Nanobody design against a DUF3284 protein

A glutamate stands on a helix beside a broad hydrophobic patch of the target, the DUF3284 domain-containing protein from Dubosiella newyorkensis. The binder is a 123-residue nanobody. Every structure and binding effect here is computed, not measured.

Target sequence: MKTTIKLHMRAQELFKIMKDSLIQEVENANLKHFDPKQIGKGFSYTKKSKNRNVQVRIDAWKENQEYKATFTSGKDAIQITYLIREIDAQTIEVTYIHDVLNAPKLTQRWMEKKALKQAERMLKAVESSAIQR

Starting nanobody: QVQLVESGGGLVQAGGSLRLSCAASGRLLSLMVFAWFRQAPGKEREFVAAVYADGGTNYADSVKGRFTISRDNAKNTVFLQMNSLKPEDTAVYYCAADFLLIVPPFSDDPDYWGQGTQVTVSS

This is the structural model for those sequences.
Amino acid sequence: MKTTIKLHMRAQELFKIMKDSLIQEVENANLKHFDPKQIGKGFSYTKKSKNRNVQVRIDAWKENQEYKATFTSGKDAIQITYLIREIDAQTIEVTYIHDVLNAPKLTQRWMEKKALKQAERMLKAVESSAIQR
Amino acid sequence: QVQLVESGGGLVQAGGSLRLSCAASGRLLSLMVFAWFRQAPGKEREFVAAVYADGGTNYADSVKGRFTISRDNAKNTVFLQMNSLKPEDTAVYYCAADFLLIVPPFSDDPDYWGQGTQVTVSS
């Protein structure tokens, strides 16, 4: 399931926040031997929490254009995609794709709709952060 | 690395008030969701309140109208104002955080946790 929104920001501003967030996530998961230059297609790590482990694999990493990753825990799997298109010098169009795998079709649709709303909310917060700078 | 440090716990009489603080350090803190959880002896950890990056809030039914979550992005601090405290509010209170931009909401369990602060409400 996908949603597309326009943001008043540059592609590199959004992608820098995404990259910094991913670095922070990996540092939290692997405290000693992470080099940010390793981020790219095929990069993987494990997120550990009190209740579960989630395997993360980067499926696509195209600077200022695309982030795609698969998150797997047991039989559950989710793939997310961010596609960034420059409209003009100060405006981008962001497409977020959220694919819930291995779930009943009605549960899949409900989870995807919730995730789309949360992604739009986050993208608007990122836009507001960039404008205030 | 996100680090969360709780403070402000203690002993208080029923009907009293207490204010918990959570000092956050790390990157992109203004874009994170912050939450409070609590764990009473012999019970599972439970959700108390959340504050989102846009300032929106969500509360557990058991604390609505008594507890208020807030954040100060300039100081990277999250607060839980607890009023009309009851003995059943006795627990270890945990600050937690999550960053939902590049990670989907896979479960309700936040990725970043503090060490906890004890709140004891006497009758």

Numbering is sequential along each chain, not by an antibody scheme. The glutamate is the target's Glu25. At the start, binder residues 99 to 106, in CDR3, lie across the target's helices and strands, while CDR1 and CDR2 meet the helices. Each step makes replacements in the incumbent, the best design so far, and is judged against it.

1. Is L31Y+F106Y predicted to be affinity-enhancing, affinity-reducing or neutral? Result: About neutral, so the incumbent stays. Binder Tyr31 keeps the leucine's contact with target Val126 and trades Ala125 for Ile17 and Ser129. Binder Tyr106 leaves the phenylalanine's broad seat around target Arg52, Phe71 and Ile78 for Lys114. Gains and losses may cancel, or neither position may be very demanding.

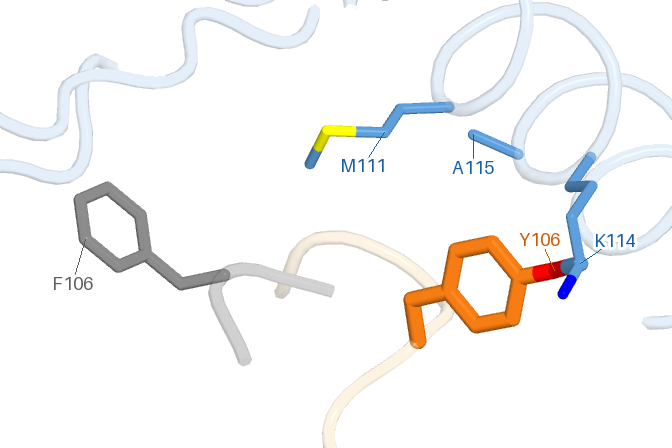
F106Y near target Met111, Lys114 and Ala115, with the old binder laid onto the new pose, the old side chain gray, the new one orange and target residues blue. Only one of the repeated predictions is pictured each time, with dashes for its possible hydrogen bonds; the text counts only contacts that most of the models share.

2. Any predicted binding penalty from F99S+I102V+P105D+S107F? Result: None; it's a bonus, and this becomes the incumbent. Binder Phe107 rests against target Arg52, Val54, Phe71 and Ser73, where serine only grazes Arg52. Binder Val102 keeps the isoleucine's contacts, Ser99 largely gives up the phenylalanine's hold on target Ser21 and Met122, and binder Asp105 has no steady partner. The aromatic ring on the target's strands is a plausible benefit, but no replacement is isolated.

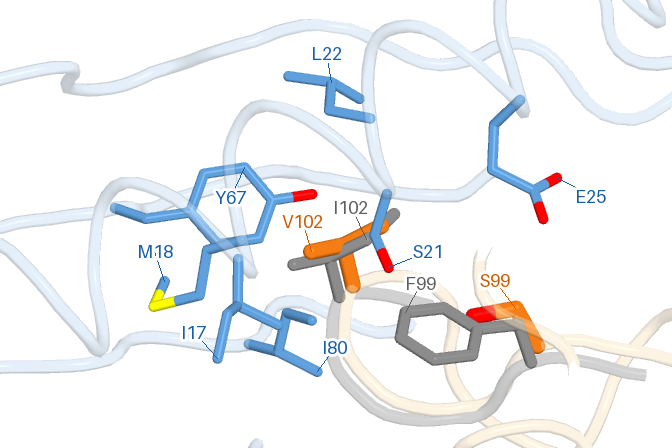
I102V and F99S with target Met18, Ser21, Leu22, Glu25 and Tyr67.

3. Does D108S do anything to predicted binding? Result: Not really, and the incumbent stands. Neither aspartate nor serine at binder position 108 holds a steady target contact. The binder's neighbouring Asp109 gains a hydrogen bond to the backbone of target Asn51, without evident benefit.

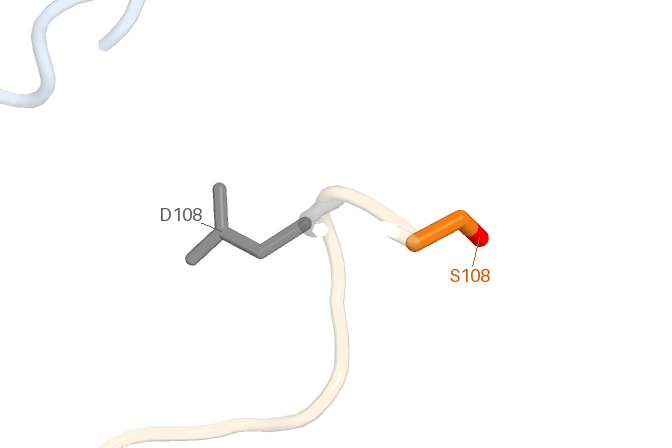
D108S, with the old binder laid onto the new pose and no target residue close enough to draw.

4. Does R27G+D54G+L101Y+D111E improve predicted binding, or is it a liability? Result: It's a large liability and is dropped. No reliable pose emerges, so only the old contacts offer clues. Binder Leu101 nestles among target Ile17, Met18, Met122 and Val126, where tyrosine may be too bulky. Glycine also cannot keep binder Asp54's salt bridge to target Arg121. Blame cannot be divided among the four replacements.

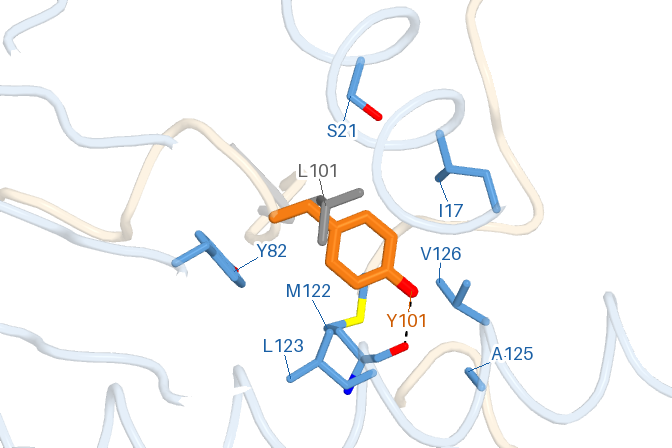
L101Y with target Ile17, Tyr82, Met122 and Val126.

5. Is D54K+G56E+L101T+F107V expected to enhance affinity, reduce it or leave it alone? Result: Reduce it greatly, so the incumbent stays. The variant cannot be placed with confidence. Binder Lys54 would bring a positive charge toward target Arg121, while binder Thr101 and Val107 shrink two hydrophobic side chains that contact the target. Any of these could contribute.

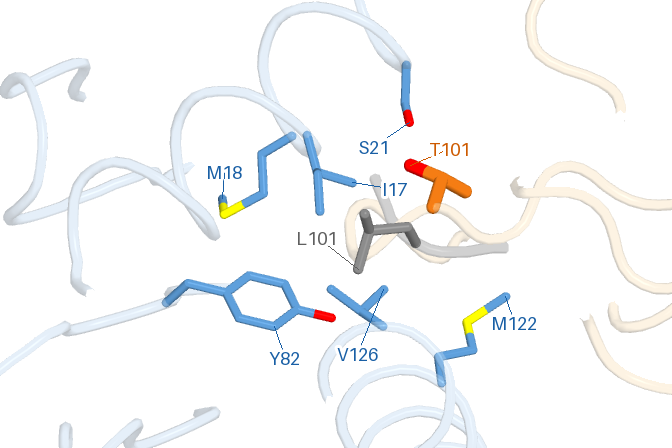
L101T with target Ile17, Met18, Met122 and Val126.

6. Any predicted binding penalty from Y52N+D54T+L101R+V103P? Result: Yes, a large one, and nothing is kept. Again there is no trustworthy pose. Binder Arg101 would put a charge in a hydrophobic pocket, and Pro103 may distort the loop where valine meets target Glu25, Lys47 and Phe71. Steps 4 to 6 all replace both binder Asp54 and Leu101, so their roles remain entangled.

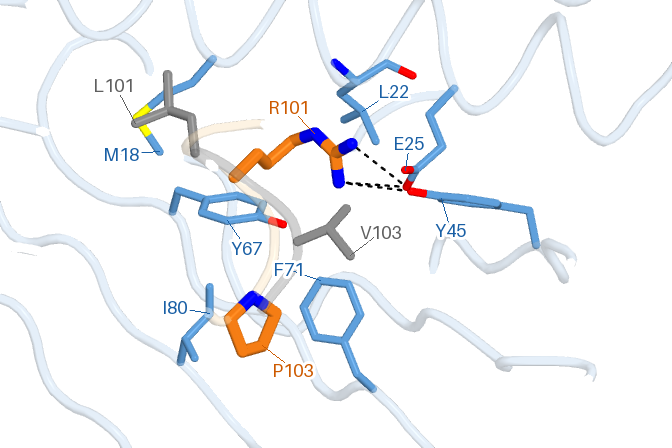
L101R and V103P with target Met18, Leu22, Glu25, Tyr67 and Phe71.

7. Does D108Q change modelled binding at all? Result: Not really; the incumbent remains. Unlike the aspartate, binder Gln108 forms hydrogen bonds to target Glu25 and Lys47, while binder Val103 loses touch with that lysine. New surface hydrogen bonds may do little more than replace bonds to water.

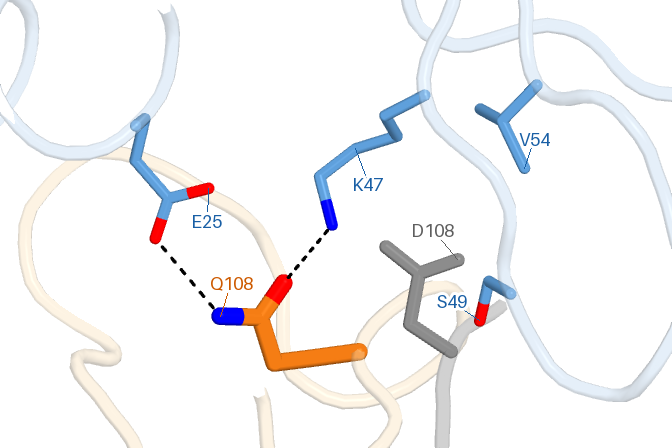
D108Q with target Glu25, Lys47, Ser49 and Val54.

8. Does R27Q+Y52F+V102L+D108Q improve computed binding, or is it a liability? Result: It's a large liability and is discarded. The contacts do not explain it well. Binder Gln27 and Phe52 engage target Gln24 and Arg121 respectively, and binder Leu102 keeps the valine's partners, target Met18, Ser21, Leu22 and Tyr67. Binder Leu101 does lose target Ile17. Perhaps binder position 102 prefers beta-branched valine or isoleucine, but leucine is not tested alone.

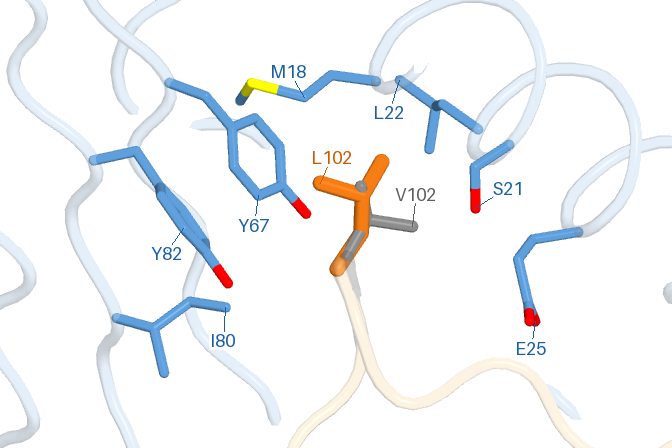
V102L with target Met18, Ser21, Leu22 and Tyr67.

9. Is F106R predicted to be affinity-enhancing, affinity-reducing or neutral? Result: Roughly neutral, and it is not adopted. In the incumbent, binder Phe106 leans on target Ile78 and Met111. Arginine gives up both and sits near the like charge of target Arg52. This looks costly on contacts alone, so the outcome suggests that the position contributes little here.

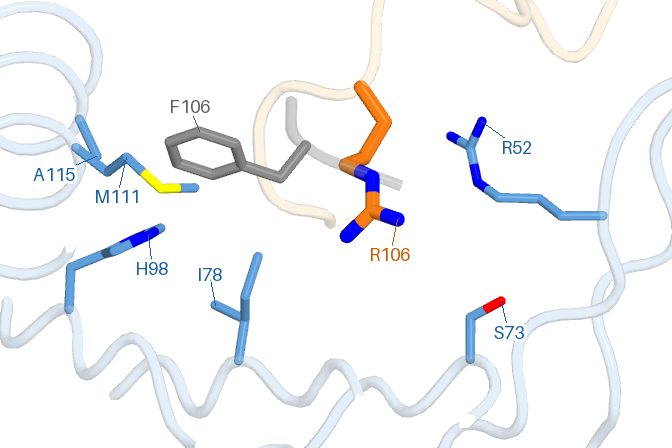
F106R with target Arg52, Ile78 and Met111.

10. Any expected binding penalty from P104I? Result: Yes, a penalty, so proline stays. Both residues touch target Phe71, Ile78 and Ile80, while contacts elsewhere reshuffle, with binder Val103 losing target Lys47. Since the immediate partners are unchanged, proline's advantage may lie in holding the loop's backbone in shape.

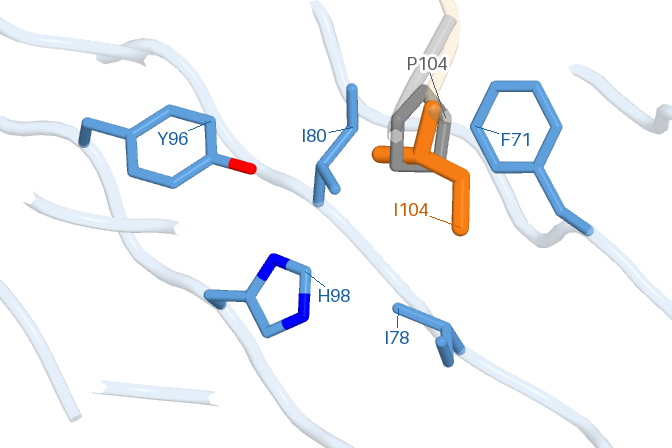
P104I with target Phe71, Ile78 and Ile80.

11. Does L101H+F107Y+D109S+D111W do anything to predicted binding? Result: Yes, it weakens it greatly, and the incumbent holds. The pose shifts. Binder His101 leaves the leucine's pocket for target Leu22, Glu25 and Tyr67, and binder Val102 loses target Met18, Ser21 and Leu22. Binder Tyr107 has no steady partner, although Trp111 finds contacts around target Asn28. A polar histidine may suit the pocket poorly, but it arrives with three other replacements.

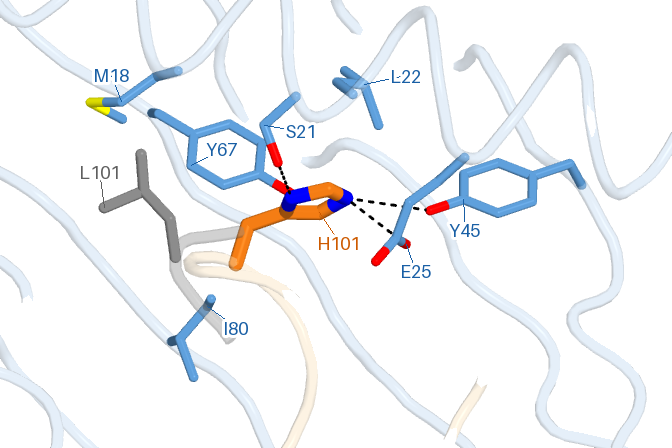
L101H with target Met18, Leu22, Glu25 and Tyr67.

12. Does A53P+D111A improve predicted binding, or is it a liability? Result: It improves it and becomes the incumbent. Binder Pro53 keeps the alanine's contact with target Met122 and adds Ala125. Binder Ala111 gives up a salt bridge to target Lys47 but also removes a negative charge beside target Glu25. Better packing, less repulsion or both could account for the gain.

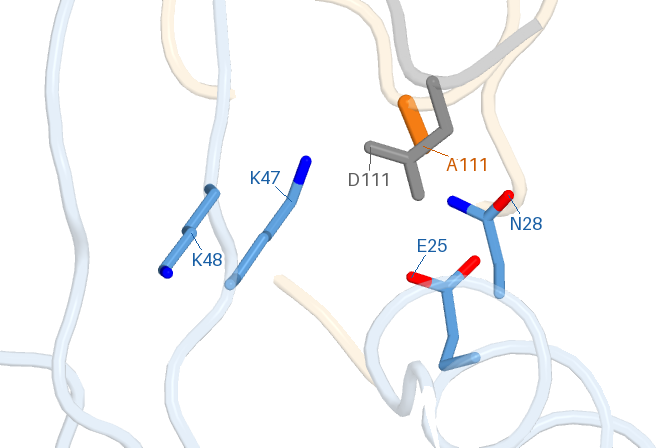
D111A with target Glu25, Asn28 and Lys47.

13. Is L100I+P104T+D105H+D109Q expected to enhance affinity, reduce it or leave it alone? Result: Reduce it, so it is set aside. Binder Thr104 lacks the proline's contact with target Ile80, and binder Gln109 loses the aspartate's salt bridge to target Arg52 and hydrogen bond to Ser49. Binder Ile100 switches from target Gln118 to Met122, while binder His105 hydrogen-bonds to that glutamine. The losses seem to dominate, in keeping with step 10.

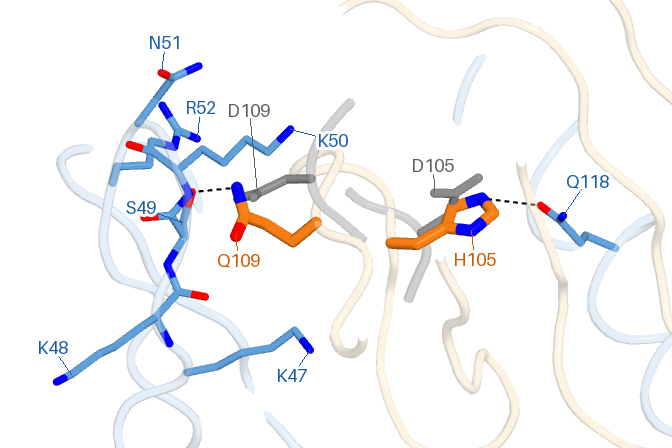
D109Q and D105H with target Ser49, Asn51, Arg52 and Gln118.

14. Any computed binding penalty from L100N? Result: Yes, a penalty, and leucine is retained. Binder Leu100 lies against target Gln118, whereas asparagine only brushes target Tyr82, Gln118 and Met122. A polar side chain probably covers this partly hydrophobic surface less well and costs more to strip of water.

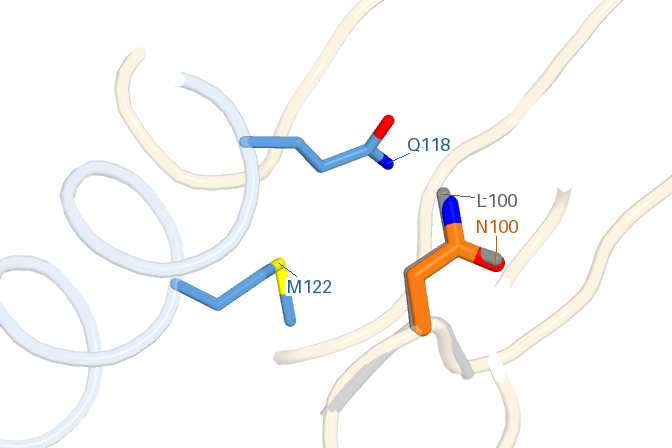
L100N with target Gln118 and Met122.

15. Does F34Y do anything to modelled binding? Result: Not really, so the incumbent is unchanged. Neither ring at binder position 34 makes steady contact with the target, so the added hydroxyl presumably has little to offer. Binder Tyr52 picks up target Gln118 to no clear effect.

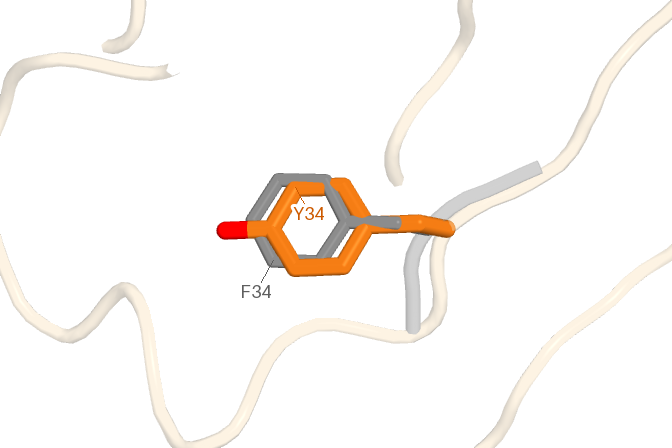
F34Y, with no target residue close enough to draw.

16. Does Y112D improve predicted binding, or is it a liability? Result: It's a large liability, and tyrosine stays. Binder Tyr112 rests on target Asn28, and aspartate makes a hydrogen bond to it instead. That exchange hardly explains so large a drop. Losing the ring's broad surface and adding negative charge in the vicinity of target Glu25 are possible reasons.

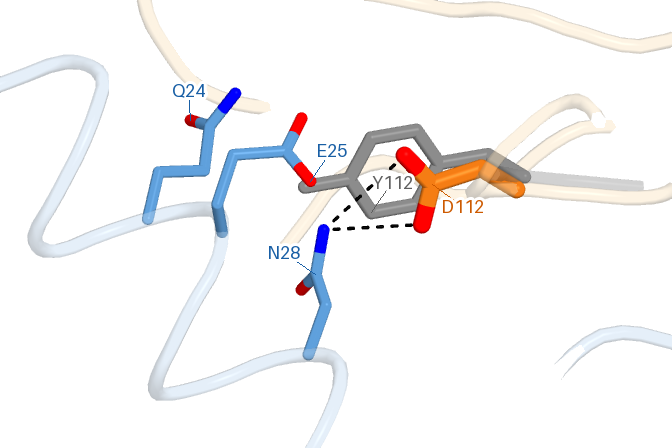
Y112D with target Gln24, Glu25 and Asn28.

17. Is D98K predicted to be affinity-enhancing, affinity-reducing or neutral? Result: Affinity-enhancing, and it becomes the incumbent. Binder Asp98 sits near the like charge of target Glu25. Lysine has no steady target contact, so the likely benefit is relief of repulsion rather than a new salt bridge. Binder Leu100 also gains target Met122, and binder Phe107 gains target Val54 and Ser73.

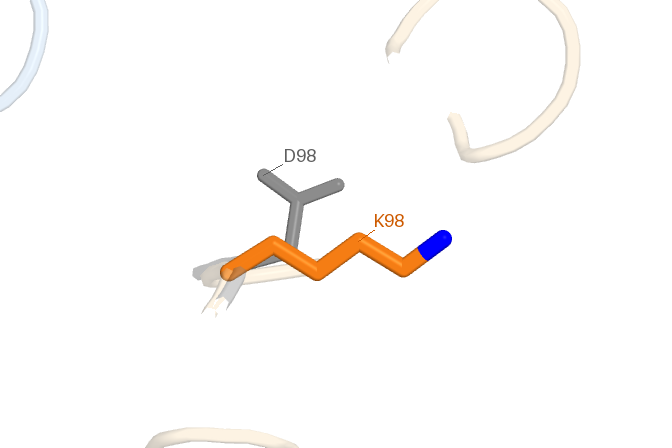
D98K, with no target residue close enough to draw.

The best design overall carries A53P+D98K+F99S+I102V+P105D+S107F+D111A, from steps 2, 12 and 17. It is predicted to bind far better than the start, and its modelled interface is moderately confident.

Final nanobody: QVQLVESGGGLVQAGGSLRLSCAASGRLLSLMVFAWFRQAPGKEREFVAAVYPDGGTNYADSVKGRFTISRDNAKNTVFLQMNSLKPEDTAVYYCAAKSLLVVPDFFDDPAYWGQGTQVTVSS

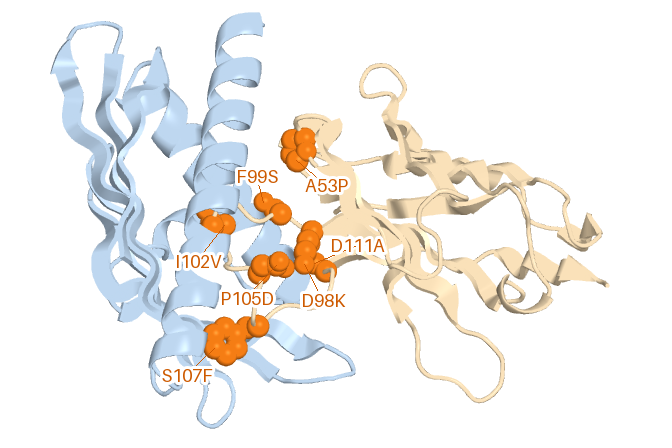
The whole final complex, with the target pale blue, the binder pale orange and side chains that differ from the start as orange spheres.

The predictions favor a hydrophobic CDR3 core. Binder Leu101 fills the pocket of target Ile17, Met18, Met122 and Val126, and binder Val102 sits against target Met18, Ser21 and Leu22. Their backbones hydrogen-bond to target Tyr82 and Tyr67 respectively. Binder Val103, Pro104 and Phe107 cover the target's strands, while binder Leu31, Pro53 and Asp54 meet a helix, the last through a salt bridge to target Arg121. Single replacements support a nonpolar leucine at binder position 100, a rigid proline at 104 and an aromatic tyrosine at 112. Binder positions 34, 106 and 108 tolerate the replacements tried.

The predictions also favor keeping acidic side chains away from target Glu25, most clearly at binder position 98 and probably at 111 and 112. They discourage polar, charged or bulky residues at binder position 101 and leucine at 102, although those warnings rest only on combined replacements.